Client: My target is the bacterial hydrogenase assembly protein HypC: MCLAIPGQIQRIEDGDLRTGTVSFAGVTKEVCLALVPEASVGDYVIVHVGFAISQVNEQAAKESLSMIAQLSLDQTNESPRP

My starting design is a 94-residue minibinder: GSSSSYSARELLRNGARVLAIERVLDGDDEDAEPTPEELLEALRHYLSEIGEDDEELREKARRELEEAPEEIRREYRETKRIAKRAKERLERRR

Folding the sequences together gives this model.
């Protein structure tokens, strides 16, 4: 489940059902984009079980991704901050 | 400010989208439209998942749903139709 991690659209394939390749912190998955017809390559979306639910602001998405990256670093090898 | 950036109506739409997708993927082909109670529960679940659960937002959403339920029901129906097409496409590729 990927509701909390925004994904960035890397490629869009048009057809009878709009789909695309979406990257979630480096992991890519095929996602249905039919609910967000205005979204383009490079835009960020919130995804639920393979469907893009909503497009998110680029700045908000980058803040969320930066926060997630900090949590990962804190869990791997980071010394406690105090 | 993450919580104050979302309108209650947008959050209701997103909750309805999640509900529709989950029902389609679970194989629940219920004819009846979701009740207002089901839509509000879907909203609460969505808010919890994105870390924005707030009593004031839930109350605003309840009032918005009471005033304009048809918009949210329409969003649910459109999402259900799309999810069914997506599910059928994936099953055909097997």
């Amino acid at each position: 489940m990927c509701l909390a991690i925004p994904g960035q659209i890397q490629r869009i394939e048009d057809g009878d059902l709009r789909t695309g390749t979406v990257s979630f912190a480096g992991v890519t998955k095929e996602v249905c984009l039919a609910l967000v017809p205005e979204a383009s390559v490079g835009d960020y979306v919130i995804v639920h079980v393979g469907f893009a639910i909503s497009q998110v602001n680029e700045q908000a998405a980058k803040e969320s991704l930066s926060m997630i990256a900090q949590l990962s670093l804190d869990q791997t090898n980071e010394s406690p901050r105090p | 400010g993450s919580s104050s950036s979302y309108s209650a109506r947008e959050l209701l739409r997103n909750g309805a989208r999640v509900l529709a997708i989950e029902r389609v993927l679970d194989g629940d082909d219920e004819d009846a439209e979701p009740t207002p109670e089901e839509l509000l529960e879907a909203l609460r679940h969505y808010l919890s998942e994105i870390g924005e659960d707030d009593e004031e937002l839930r109350e605003k959403a309840r009032r918005e749903l009471e005033e304009a339920p048809e918009e949210i029901r329409r969003e649910y129906r459109e999402t259900k139709r799309i999810a069914k097409r997506a599910k059928e496409r994936l099953e055909r590729r097997r």

Where does it sit?

Consultant: On a largely hydrophobic patch of strands and loops. The binder's first helix meets target Leu35, His48, Val49, Phe51 and Ile53. Its fourth helix also covers target Leu35 and Phe51, and reaches target Asp16 and Leu17. All structures and outcomes here are computed, not measured. Each step is compared with the template, the best design so far, and residues are the binder's unless marked as the target's.

Client: How does it fare with arginine in place of Asn14, tyrosine in place of Glu22 and isoleucine in place of Glu49?

Consultant: Far worse, by prediction. In the template, Asn14 rests on target Ile53, Glu22 hydrogen-bonds to target His48, and Glu49 grazes the target's N-terminus. The variant has no reliable placement, and no single swap can be blamed.

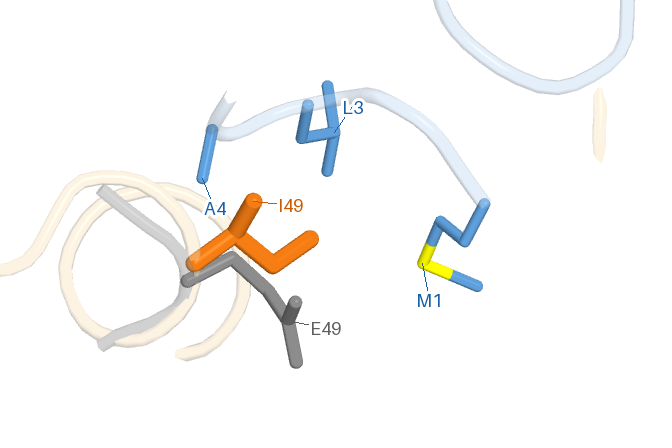
Isoleucine (orange) in place of Glu49 (gray), overlaid on the template's pose near target Met1, Leu3 and Ala4 (blue). The close-ups each come from a single predicted structure, whose polar contacts are dashed; the text follows the consensus of the predictions, so the two can differ.

Client: Does histidine in place of Asn14 leave affinity intact?

Consultant: Predicted affinity actually increases, making this the template. His14 keeps the contact with target Ile53 and adds target Ser54, perhaps because its ring covers more surface. Hydrogen bonds also appear from Tyr46 to target Ser54 and from Tyr6 to the backbone of target Gln55.

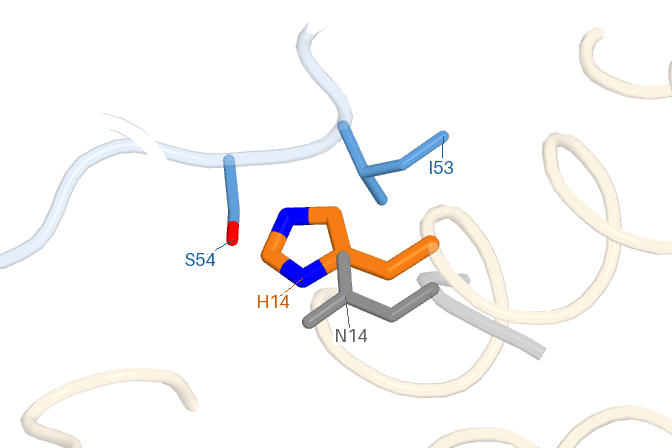
Histidine in place of Asn14, beside target Ile53 and Ser54.

Client: Should affinity rise with alanine in place of Ser3, asparagine in place of His14 and histidine in place of Glu22?

Consultant: No, a decrease is expected. Position 3 is peripheral, and His22 still hydrogen-bonds to target His48. Asn14 bonds to target Ser54, while Tyr46 stops doing so. Undoing the earlier gain may contribute, but the swaps aren't separated.

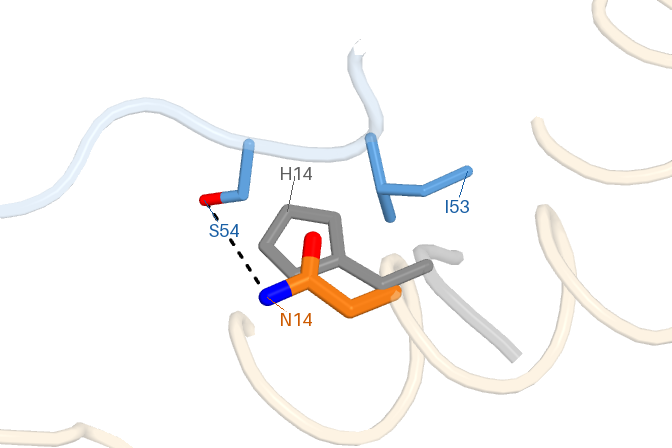
Asparagine in place of His14, beside target Ile53 and Ser54.

Client: Is leucine in place of Glu22 bad news?

Consultant: Yes, predicted binding suffers. Leucine cannot hydrogen-bond to target His48 and loses that contact altogether, suggesting this spot needs a polar partner. A bond gained between Arg85 and the backbone of target Asp16 doesn't compensate.

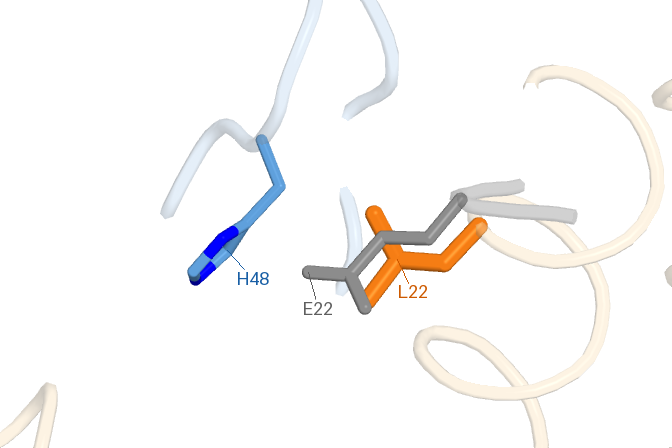
Leucine in place of Glu22, near target His48.

Client: With glutamine in place of Arg85, do we lose affinity?

Consultant: No, modelled affinity is about the same. Arg85 has no persistent contact in this template, whereas glutamine bonds to the backbone of target Asp16 and leans on target Leu17. Those contacts bring no evident benefit, so the template stays.

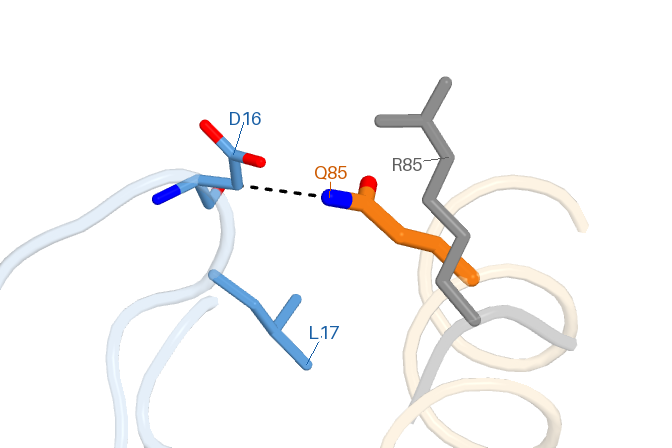
Glutamine in place of Arg85, beside target Asp16 and Leu17.

Client: Does methionine in place of Glu49 improve the fit?

Consultant: Yes, predicted binding improves, and the swap is kept. This second-helix position retains its backbone hydrogen bond with target Ala4, and trades a hydrogen bond to target His48 for packing against both residues. A flexible, nonpolar chain seems to suit the spot, even though Tyr6 loses its bond and His14 leaves target Ile53.

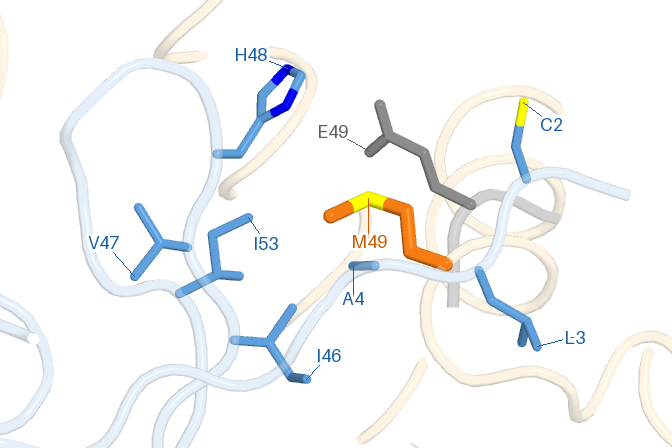
Methionine in place of Glu49, among target Ala4, Ile46, His48 and Ile53.

Client: How does isoleucine in place of Met49 compare?

Consultant: It is predicted to fare worse. It still touches target His48, but loses both the packing and the backbone bond with target Ala4. Isoleucine branches next to the backbone, unlike methionine or glutamate, which may obstruct that close approach.

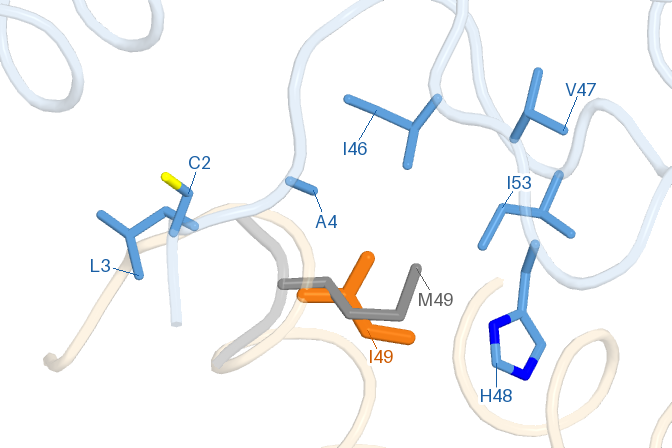
Isoleucine in place of Met49, among target Ala4, Ile46, His48 and Ile53.

Client: Does affinity survive serine in place of Gly1?

Consultant: Yes, computed affinity is intact, and the template stays. Neither terminal residue engages the target. Elsewhere, Ser48 meets target Met1 and Met49 stops packing against target Ala4, with no apparent net effect.

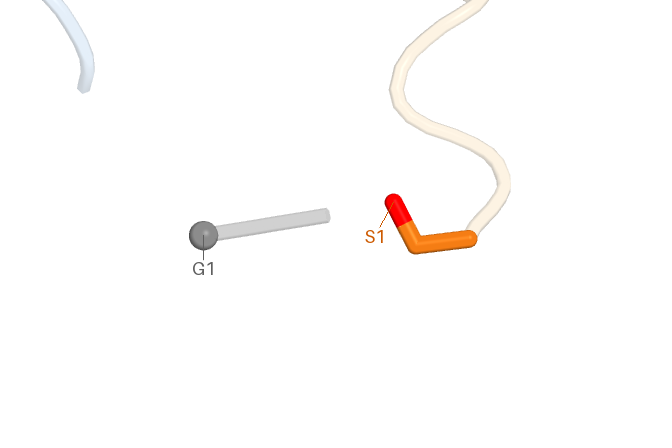
Serine in place of Gly1, with the template overlaid on the new pose and no target residue nearby.

Client: Is methionine in place of Leu90 expected to increase affinity?

Consultant: No change is expected. Neither side chain makes lasting contact with the target, which probably explains it. Leu90 stays.

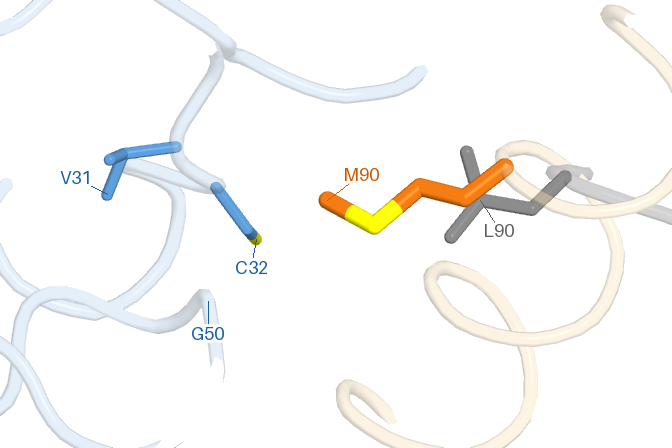
Methionine in place of Leu90, with target Val31, Cys32 and Gly50.

Client: Is there harm in alanine in place of Val18, aspartate in place of Ala83 and glutamate in place of Arg89?

Consultant: Yes, predicted binding suffers badly, and no dependable complex emerges. The original residues lie against target His48, Phe51 and Leu17, respectively. Lost packing, a charge buried against an aromatic ring, or repulsion from target Asp16 could each contribute.

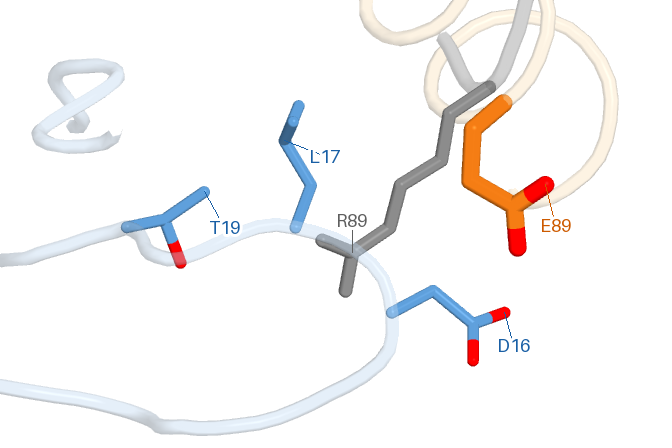
Glutamate in place of Arg89, overlaid on the template's pose near target Asp16, Leu17 and Thr19.

Client: Do we lose affinity with proline in place of Ser2, aspartate in place of Glu22 and arginine in place of Glu78?

Consultant: No, a gain is predicted, and all three enter the template. Position 2 remains off the interface, while Arg78 newly brushes target Ala34 and Leu35. Asp22 preserves the hydrogen bond to target His48, which Ile21 now touches too. The shorter acid might draw the helix closer, but its effect isn't isolated.

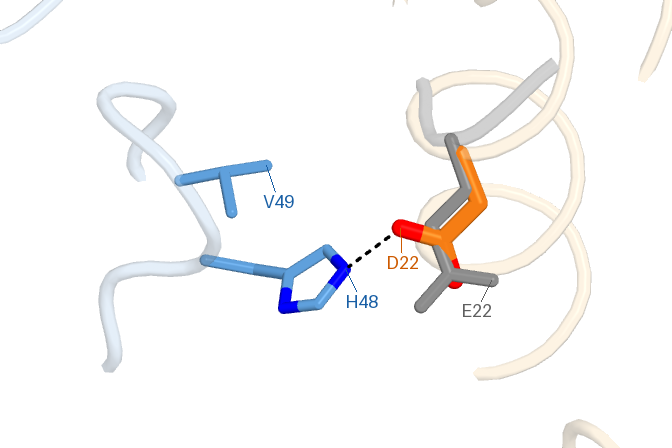
Aspartate in place of Glu22, beside target His48 and Val49.

Client: Does the fit improve with serine in place of Pro2, glutamate in place of Asp22 and glutamate in place of His45?

Consultant: No, modelled binding worsens. Glu22 still bonds to target His48, which position 45 only skims either way. Ile21 loses its contact there, and Met49 shifts from target Ile53 to target Ile46 and His48. That fits a preference for Asp22 without proving it.

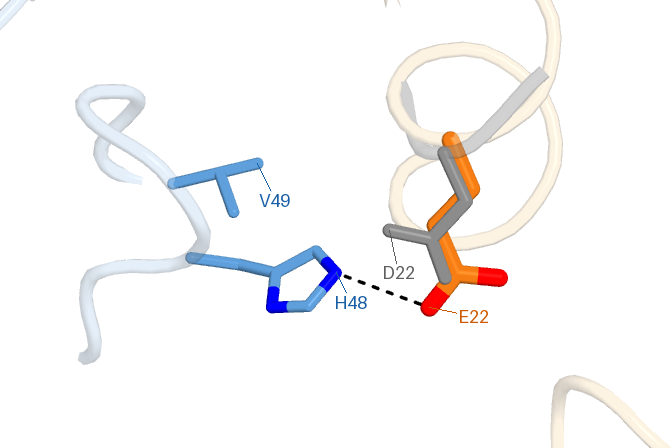
Glutamate in place of Asp22, beside target His48 and Val49.

Client: How does tryptophan in place of Arg89 fare?

Consultant: About equally, by prediction, so Arg89 stays. A salt bridge to target Asp16 gives way to packing across target Leu17, Thr19, Glu30, Val31 and Cys32, apparently an even trade.

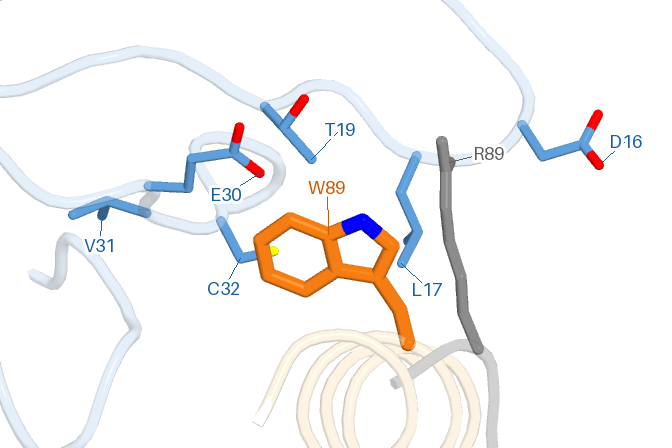
Tryptophan in place of Arg89, among target Asp16, Leu17, Glu30 and Cys32.

Client: Does affinity hold with aspartate in place of His14, valine in place of Leu25 and threonine in place of Ile82?

Consultant: No, predicted affinity drops. Asp14 hydrogen-bonds to target Ser54 and touches target Ile53, but Tyr46 and Met49 lose their respective packing there. Val25 and Thr82 still meet target Val49 and Leu35, though smaller side chains may cover them less well. Any of the three could be responsible.

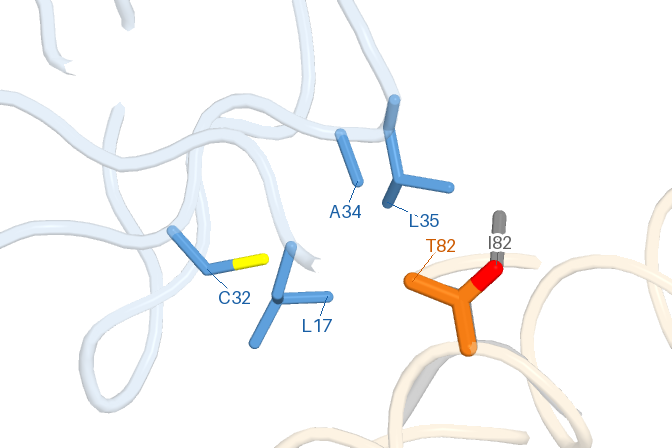
Threonine in place of Ile82, near target Ala34 and Leu35.

Client: Should glutamine in place of Leu25 raise affinity?

Consultant: No, a large decrease is expected, with no trustworthy bound arrangement. Leu25 sits against target Val49, and a polar amide is probably a poor replacement in that hydrophobic contact.

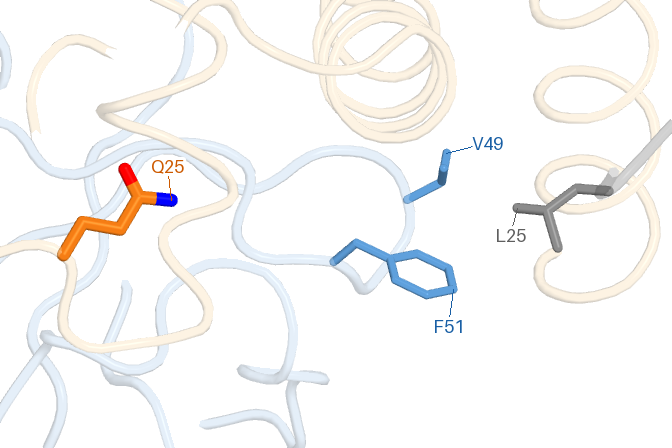
Glutamine in place of Leu25, overlaid on the template's pose near target Val49 and Phe51.

Client: Is it bad news to put histidine in place of Ile21, aspartate in place of Ile50 and glutamine in place of Arg78?

Consultant: Yes, computed binding falls sharply, and the binder's placement becomes uncertain. Ile21 covers target His48 and Phe51, and Ile50 meets target Ile46, whereas Arg78 is marginal. Making the two hydrophobic positions polar is a plausible cause, though individual effects are unknown.

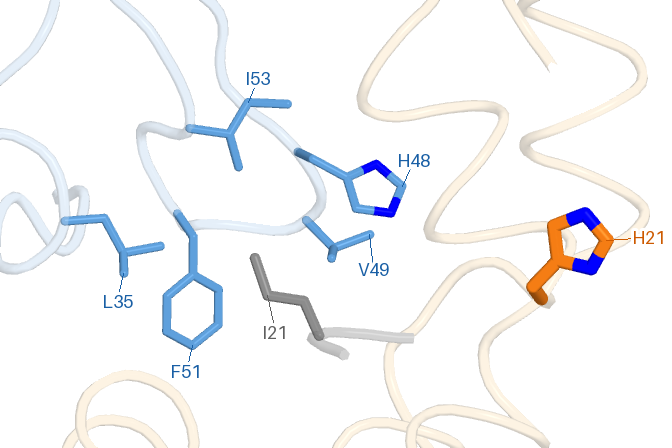
Histidine in place of Ile21, overlaid on the template's pose near target His48, Phe51 and Ile53.

Client: Which design comes out best?

Consultant: The one carrying Pro2, His14, Asp22, Met49 and Arg78, predicted to bind far better than the start, with a confidently modelled interface: GPSSSYSARELLRHGARVLAIDRVLDGDDEDAEPTPEELLEALRHYLSMIGEDDEELREKARRELEEAPEEIRREYRRTKRIAKRAKERLERRR

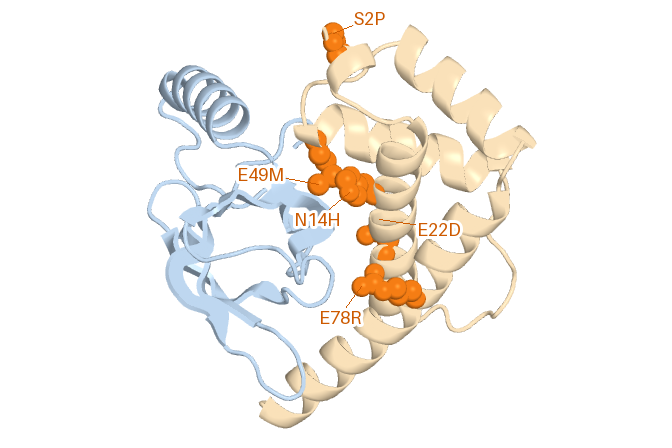
The final complex, with the target pale blue, the binder pale orange and side chains that differ from the start as orange spheres.

Client: So what does HypC want from a binder?

Consultant: The predictions favor a hydrophobic center: Val18 and Ile21 against target His48, Leu25 against target Val49, Ile50 against target Ile46, Ile82 against target Leu35, and small Ala83 and Ala86 against target Phe51. They prefer histidine at 14, beside target Ser54, and unbranched methionine at 49, keeping the backbone bond with target Ala4.

They also favor an acid at 22, possibly best as aspartate, to pair with target His48. In the final model, Arg17 bonds to the backbone of target Ile53, Tyr46 bonds to target Ser54, and Arg89 and Arg93 form salt bridges with target Asp16 and Glu30. Positions 1, 85, 89 and 90 tolerate the single swaps tried.

The predictions argue against leucine at 22, isoleucine at 49 and especially glutamine at 25. Combined swaps also suggest, less firmly, keeping polar or charged side chains out of positions 21, 50 and 83.